# Designing a minibinder against ribosomal protein uL11m

The binder covered a surface of the eukaryotic large ribosomal subunit protein uL11m where two helices lay beside a short strand at the end of the chain. Nonpolar side chains lined the middle of this patch, with lysines and other polar residues around them.

Target sequence: MSTAVKGIVRLIVPAGAAKPSPAIGQALGPLGVNMMEFCKSFNARTDEFKPEIPLPVVLTAFADRSFEFVAKTPSTSYLLKKAAGIEKGAAEPGTQVVATISVKAVYEVAKIKQTDPGLQDIPLQSICKSVLASAGSMGIKVV

Starting binder sequence: SDSDDEKQFKSLIGTFMAILKDAKENASDEEKEKIEKMEKALEELKKALENGEISPEEAAKKFEEIFE

Computed backbone of the complex, before any changes:
Amino acid sequence: MSTAVKGIVRLIVPAGAAKPSPAIGQALGPLGVNMMEFCKSFNARTDEFKPEIPLPVVLTAFADRSFEFVAKTPSTSYLLKKAAGIEKGAAEPGTQVVATISVKAVYEVAKIKQTDPGLQDIPLQSICKSVLASAGSMGIKVV
Amino acid sequence: SDSDDEKQFKSLIGTFMAILKDAKENASDEEKEKIEKMEKALEELKKALENGEISPEEAAKKFEEIFE
């Protein structure tokens, strides 16, 4: 008997600091996934990250109430906001500069993103160009 | 690990040279000085890689040092 997929859910979960919450319960409850088991496993797997960093999670639940998940690196926009020390991008990014980051920051963000499943085979320069484009769309100047 | 690694690394250097050129256009005098030092270091690194004077692994280490 193969285990059928019951559902796939996407979550944002703080690294190393997952705990039972209404948001996790609403996502996992219908799938029959044990919320405490998920939090425990997630926290163990994300121990290497700075605590509380929001991580995208793709969780696959199976009919037998088992689950598998992948924790991805933080979004490019999150990493850029933290590097720039801002909480919001520009309202008019084509004409408005709201922050400045260094070229080194672009390189470091790209290296982080390259560790994501599905991006590991992408040339680093391609990821750098994507990070630069994201910075521009947020009104972040690079020097 | 071989010629493909060299090509990818040369493309990375070229990408950063373009980024630095654009950054310099709007940079302060202090920022321009740092950018120009990085541009010079990247050009030297590219030539050393092209001339076979360093391996792609050695180039990667020197690349990261430029931004320190």
């Amino acid at each position: 008997m193969s285990t059928a997929v019951k559902g796939i859910v996407r979550l944002i979960v703080p690294a190393g600091a997952a705990k039972p919450s209404p948001a996790i319960g609403q996502a996992l409850g219908p799938l029959g996934v044990n919320m405490m088991e998920f939090c425990k496993s997630f926290n163990a797997r994300t121990d290497e990250f700075k605590p509380e960093i929001p991580l995208p999670v793709v969780l696959t639940a199976f009919a037998d109430r088992s689950f598998e998940f992948v924790a991805k690196t933080p979004s490019t926009s999150y990493l850029l906001k933290k590097a720039a020390g801002i909480e919001k991008g520009a309202a008019e990014p084509g004409t408005q500069v709201v922050a400045t980051i260094s070229v080194k920051a672009v390189y470091e963000v790209a290296k982080i993103k390259q560790t994501d499943p599905g991006l590991q085979d992408i040339p680093l320069q391609s990821i750098c160009k994507s990070v630069l484009a994201s910075a521009g769309s947020m009104g972040i100047k690079v020097v | 690990s071989d010629s493909d690694d060299e090509k990818q690394f040369k493309s990375l250097i070229g990408t950063f040279m373009a980024i630095l050129k654009d950054a310099k256009e709007n940079a302060s005098d202090e920022e321009k000085e740092k950018i120009e030092k990085m541009e010079k270091a990247l050009e030297e690194l590219k030539k050393a890689l092209e001339n076979g004077e360093i391996s792609p692994e050695e180039a990667a280490k020197k690349f990261e040092e430029i931004f320190e």

All structures and outcomes here came from computational prediction rather than measurement, and real binding may differ.

The binder had three helices and 68 residues, so every residue numbered above 100 here belongs to the target. At the start, helix 1 laid L12, T15, F16, I19 and L20 across a surface that included target V103, Q125, C128 and L132. Binder A23, N26 and E31 met the target's chain end at K141 and V143. From helix 3, F63, E64 and F67 faced the target helix carrying V103, K104, Y107 and K111. Each variant was made from, and compared with, the best design up to that point, called the parent.

## Helix 1 and the patch around target C128

F16->M, in the middle of helix 1, came out ahead in the prediction. The phenylalanine had rested against target V103, Y107 and C128, whereas methionine kept only C128. Elsewhere, binder Q8 gained a hydrogen bond to target Q125, and F67 traded its contact with V103 for a backbone hydrogen bond to K104. A slimmer, more flexible side chain may have let the helices settle more comfortably. This variant became the parent.

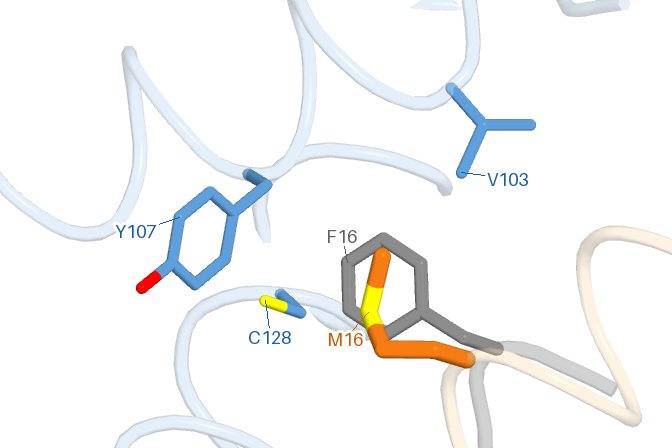
F16->M is shown with the old side chain in gray, the new one in orange, and target V103, Y107 and C128 in blue. Only one of the repeated predictions is pictured each time, with dashes for its possible hydrogen bonds; some don't hold up in repeat predictions, and the text doesn't count them.

At the same position, M16->I came out far behind. Methionine had lain against target C128, but with isoleucine the binder could no longer be placed reliably on the target. Unlike methionine and phenylalanine, isoleucine branches right next to the backbone, and that shape may have fitted poorly here. M16 stayed.

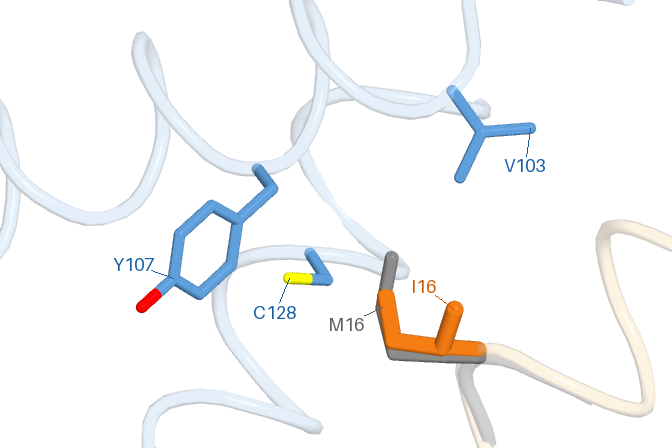
M16->I is shown beside target V103, Y107 and C128.

## Helices 1 and 2, from target Q125 to V143

T15->V + E31->R finished far behind the parent and was dropped. T15 in helix 1 had touched target Q125 and K129, and E31 in helix 2 had leaned on V143; the variant had no dependable docked structure. Valine removed a hydroxyl beside polar residues, while arginine reversed a charge near the target's K141. Either edit, or both, could have been responsible.

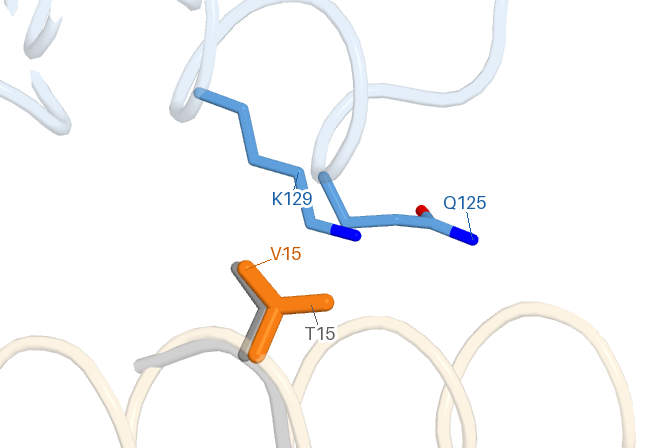
T15->V is shown near target Q125 and K129, with the variant laid onto the parent's pose.

The prediction put A23->K + E31->Q far behind as well. Both original residues, A23 late in helix 1 and E31 in helix 2, had contacted target V143, and no convincing complex remained after the edits. A long, charged lysine may have been hard to fit where alanine sat, though this variant could not separate its effect from that of E31->Q.

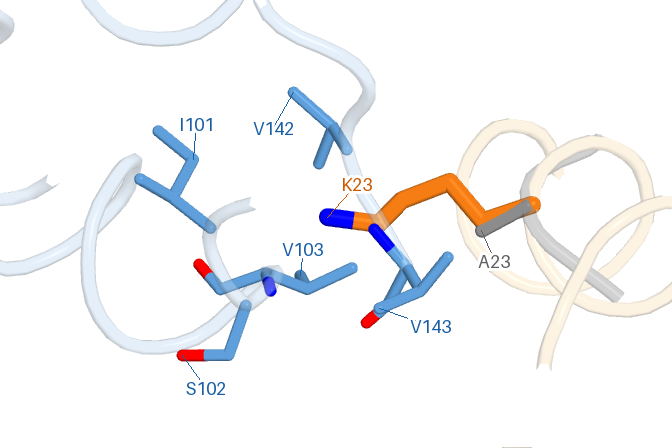
A23->K is overlaid on the parent's pose, with target I101, S102, V103, V142 and V143.

## Helices 2 and 3, around target Y107 and V143

With E64->A in helix 3, the design came out far behind. The glutamate had lain against target Y107, hydrogen-bonded to it and formed a salt bridge with K111. Alanine could supply neither polar interaction, and the binder's placement became uncertain. Those interactions apparently outweighed any repulsion between E64 and the nearby target E108, and the glutamate was retained.

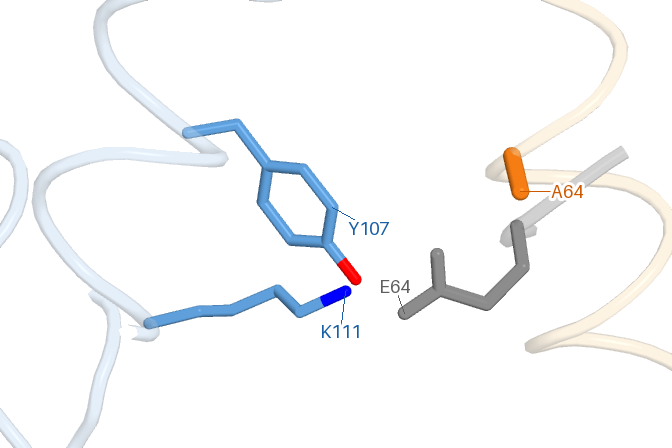
E64->A is shown opposite target Y107 and K111.

I35->L, in helix 2, came out ahead and was carried forward. Both side chains touched target V143, so the contacts did not explain the gain. Leucine generally suits a helix better than isoleucine does, which may have contributed.

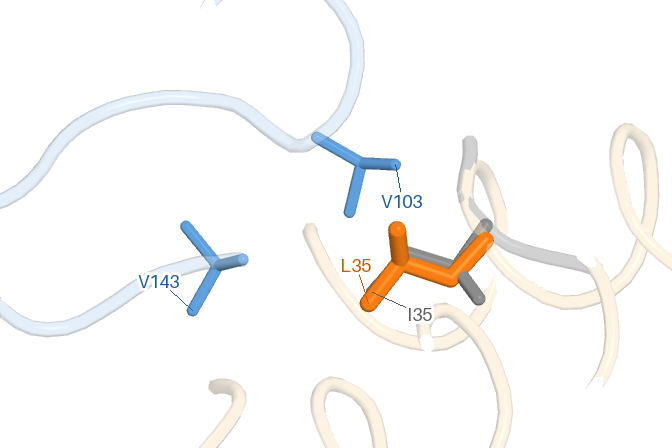
I35->L is shown with target V103 and V143.

In helix 3, F67->M moved the design ahead in the prediction. Phenylalanine had touched target K104 and made a backbone hydrogen bond to it; methionine instead settled against V103 and Y107. K104 found other binder partners, in a contact with M38 and a backbone hydrogen bond with E68. The flexible nonpolar chain probably reached the hydrophobic part of this target helix more easily than the rigid ring had. M67 joined M16 and L35 in the parent.

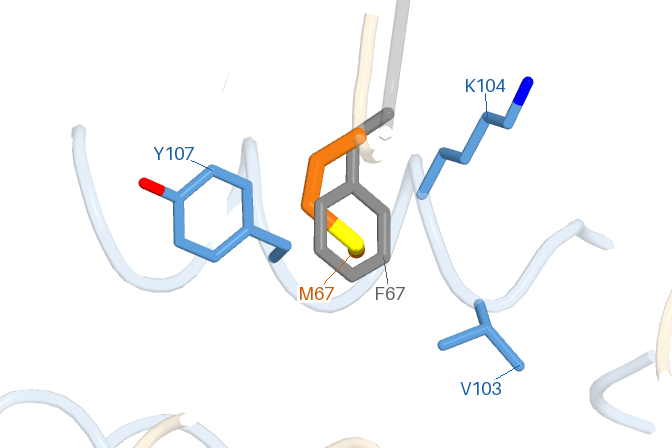
F67->M is shown against target V103, K104 and Y107.

## The rim of the interface

Q8->N, early in helix 1, came out about level with the parent. Glutamine had touched target P123 and hydrogen-bonded to Q125, while asparagine, one methylene shorter, only grazed them. These peripheral contacts therefore seemed to count for little. The parent kept Q8.

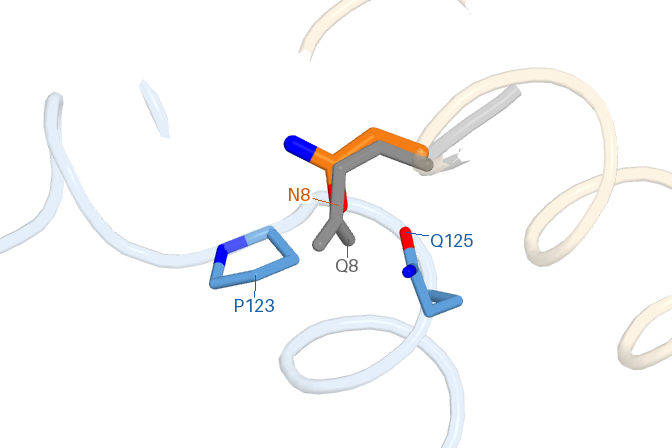
Q8->N is shown next to target P123 and Q125.

Toward the other end of that helix, A23->D fell far behind. In the parent, alanine only brushed target V103, V142 and V143, and with aspartate no trustworthy arrangement of the two proteins emerged. A larger, charged group among valines would probably be both crowded and cut off from water, a reading that also fitted the earlier variant with lysine here.

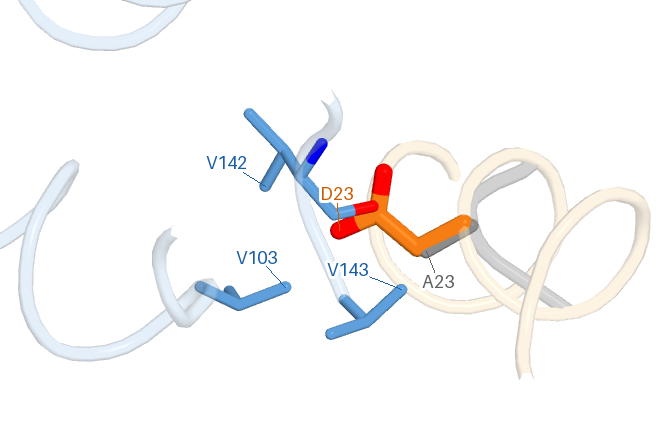
A23->D is shown among target V103, V142 and V143, with the variant superimposed on the parent's pose.

N26->Y + M67->Q came out far behind in the prediction. N26, at the end of helix 1, had made a backbone hydrogen bond to target K141, and M67 had covered V103 and Y107. The variant could not be docked with confidence. Glutamine may have been too polar for that patch, or tyrosine too bulky beside the strand, but neither edit was tried alone. Neither was kept.

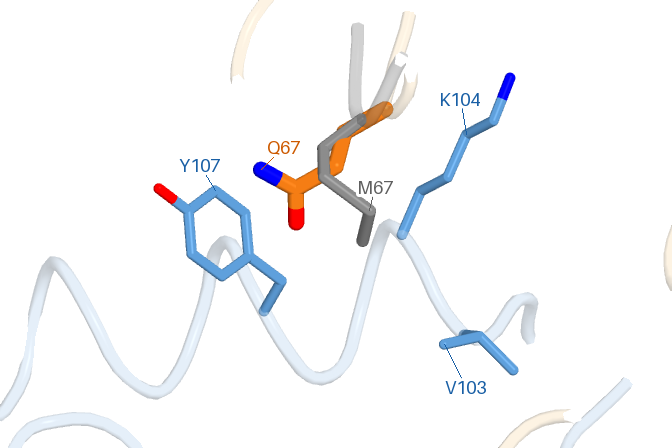
M67->Q is laid onto the parent's pose beside target V103, K104 and Y107.

K61->R left the prediction essentially unchanged. Neither side chain at this helix 3 position made a lasting contact with the target, and the positive charge was preserved, which plausibly explained the tie. K61 remained.

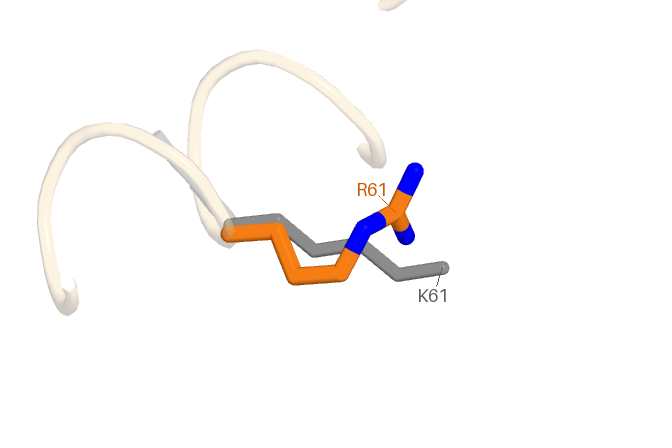
K61->R is shown with no target residue close enough to be drawn.

A27->L, in the loop after helix 1, landed far behind the parent. Alanine had made only glancing contact with target K141 and V143, and the leucine variant lacked a well-defined position on the target. The larger side chain may have crowded the target's chain end or disturbed the binder's own turn between helices.

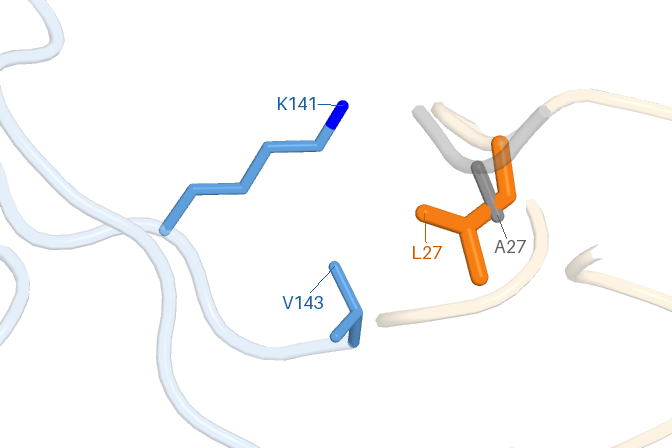
A27->L is shown near target K141 and V143.

## Helix 1 opposite target V103

A23->M also came out far behind. In place of alanine's light touch on target V103, V142 and V143, there was no reliable complex to inspect. Because methionine is uncharged and nonpolar, charge alone could not account for the results at this position. Limited room was the simplest inference that covered methionine, aspartate and the lysine-containing variant.

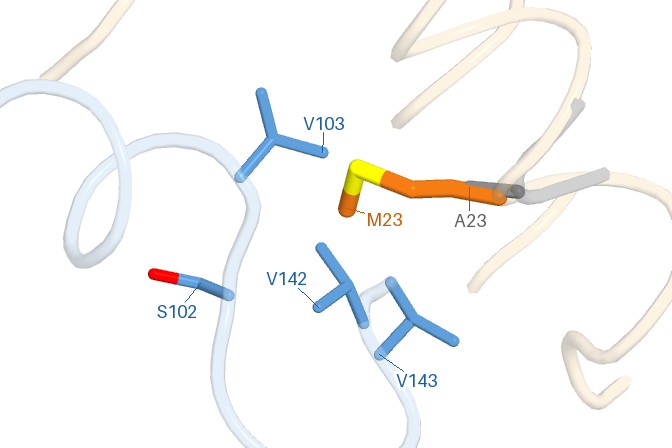
A23->M is superimposed on the parent's pose, with target S102, V103, V142 and V143.

One turn earlier in the helix, I19->Y put the design far behind. Isoleucine had nestled against target V103 and L132, bridging the two target helices, and with tyrosine the prediction did not settle on a binding mode. The ring may have been too large for this nonpolar site, or its hydroxyl may have lacked a partner.

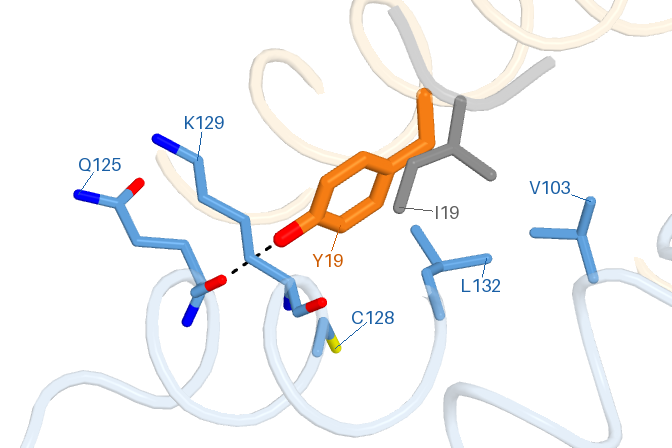
I19->Y is shown with target V103, Q125, C128, K129 and L132.

I19->F likewise came out far behind the parent. Again the isoleucine contacts with target V103 and L132 gave way to an uncertain placement. Phenylalanine has no hydroxyl, so the size or flat shape of the ring was the likelier difficulty in both variants. I19 was retained.

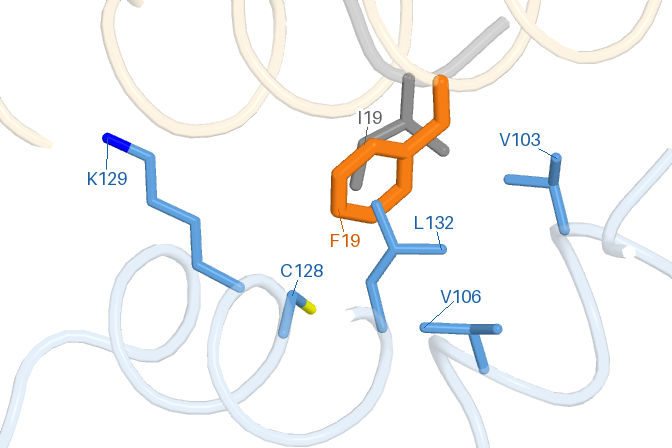
I19->F is shown with target V103, V106, C128, K129 and L132.

## The flanks of helix 1 and the binder's C-terminus

L20->A + E68->Q came out ahead in the prediction, and both edits passed into the parent. L20 in helix 1 had pressed against target V103, which alanine scarcely reached. The terminal E68 had made a backbone hydrogen bond to K104, which glutamine only skimmed. Meanwhile, binder M38 in helix 2 gained a contact with V103. Shrinking residue 20 may have made room for M38, and removing a negative charge may have eased repulsion from target E108, but the gain could not be assigned to either edit.

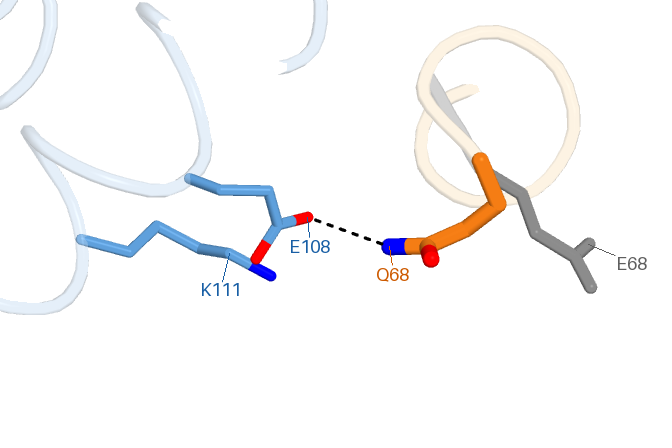
E68->Q is shown with target E108 and K111.

F9->M, early in helix 1, ran about even with the parent and was not adopted. Neither residue touched the target consistently. Nearby, binder Q8 lost its contact with target P123, and S11 lost a hydrogen bond to Q125. As with Q8->N, this end of the interface appeared to tolerate small losses.

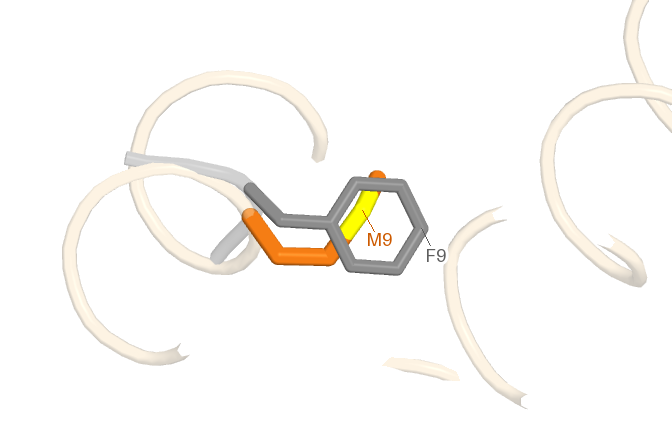
F9->M is shown without target residues, as none lay close enough to be drawn.

## The interface as a whole

The best design overall was the variant produced by L20->A + E68->Q. Relative to the start it carried F16->M + L20->A + I35->L + F67->M + E68->Q. It came out far ahead of the starting design, and its interface was predicted with confidence.

Final binder sequence: SDSDDEKQFKSLIGTMMAIAKDAKENASDEEKEKLEKMEKALEELKKALENGEISPEEAAKKFEEIMQ

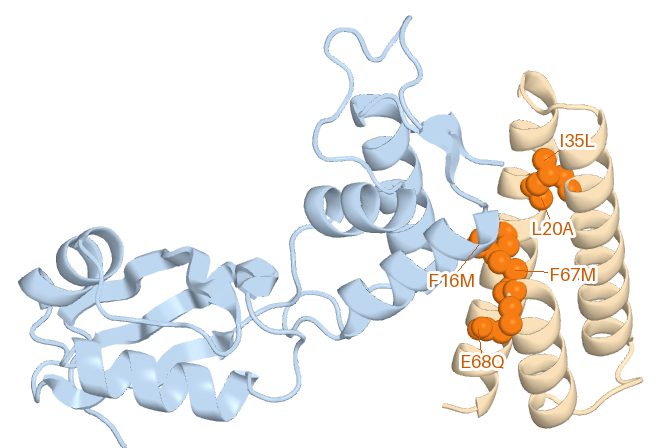
The whole final complex is shown with the target in pale blue, the binder in pale orange, and side chains that differ from the start as orange spheres.

The predictions favored a center of medium-sized, nonaromatic hydrophobic side chains on the binder: M16 against target C128, I19 against V103 and L132, L35 against V143, and M67 across V103, K104 and Y107, with M38 also reaching V103 and K104. Methionine did better than phenylalanine at both 16 and 67. Alanine at 20 and glutamine at 68 were favored as a pair.

Among polar residues, the clearest preference was for glutamate at 64, which engaged target Y107 and K111. Binder T15 lay against Q125 and K129, N26 made a backbone hydrogen bond to K141, and E31 formed a salt bridge with that lysine in the final design. Keeping these three looked prudent, although each was changed only alongside another edit. L12 and F63 also contacted the target but were never varied, while positions 8, 9 and 61 tolerated the edits tried.

The predictions disfavored isoleucine at 16, aromatic rings at 19, alanine at 64, and every larger replacement tried for the alanines at 23 and 27. Those alanines hardly touched the target, yet their light contact did not appear to mean spare room, and the favored designs kept both positions small.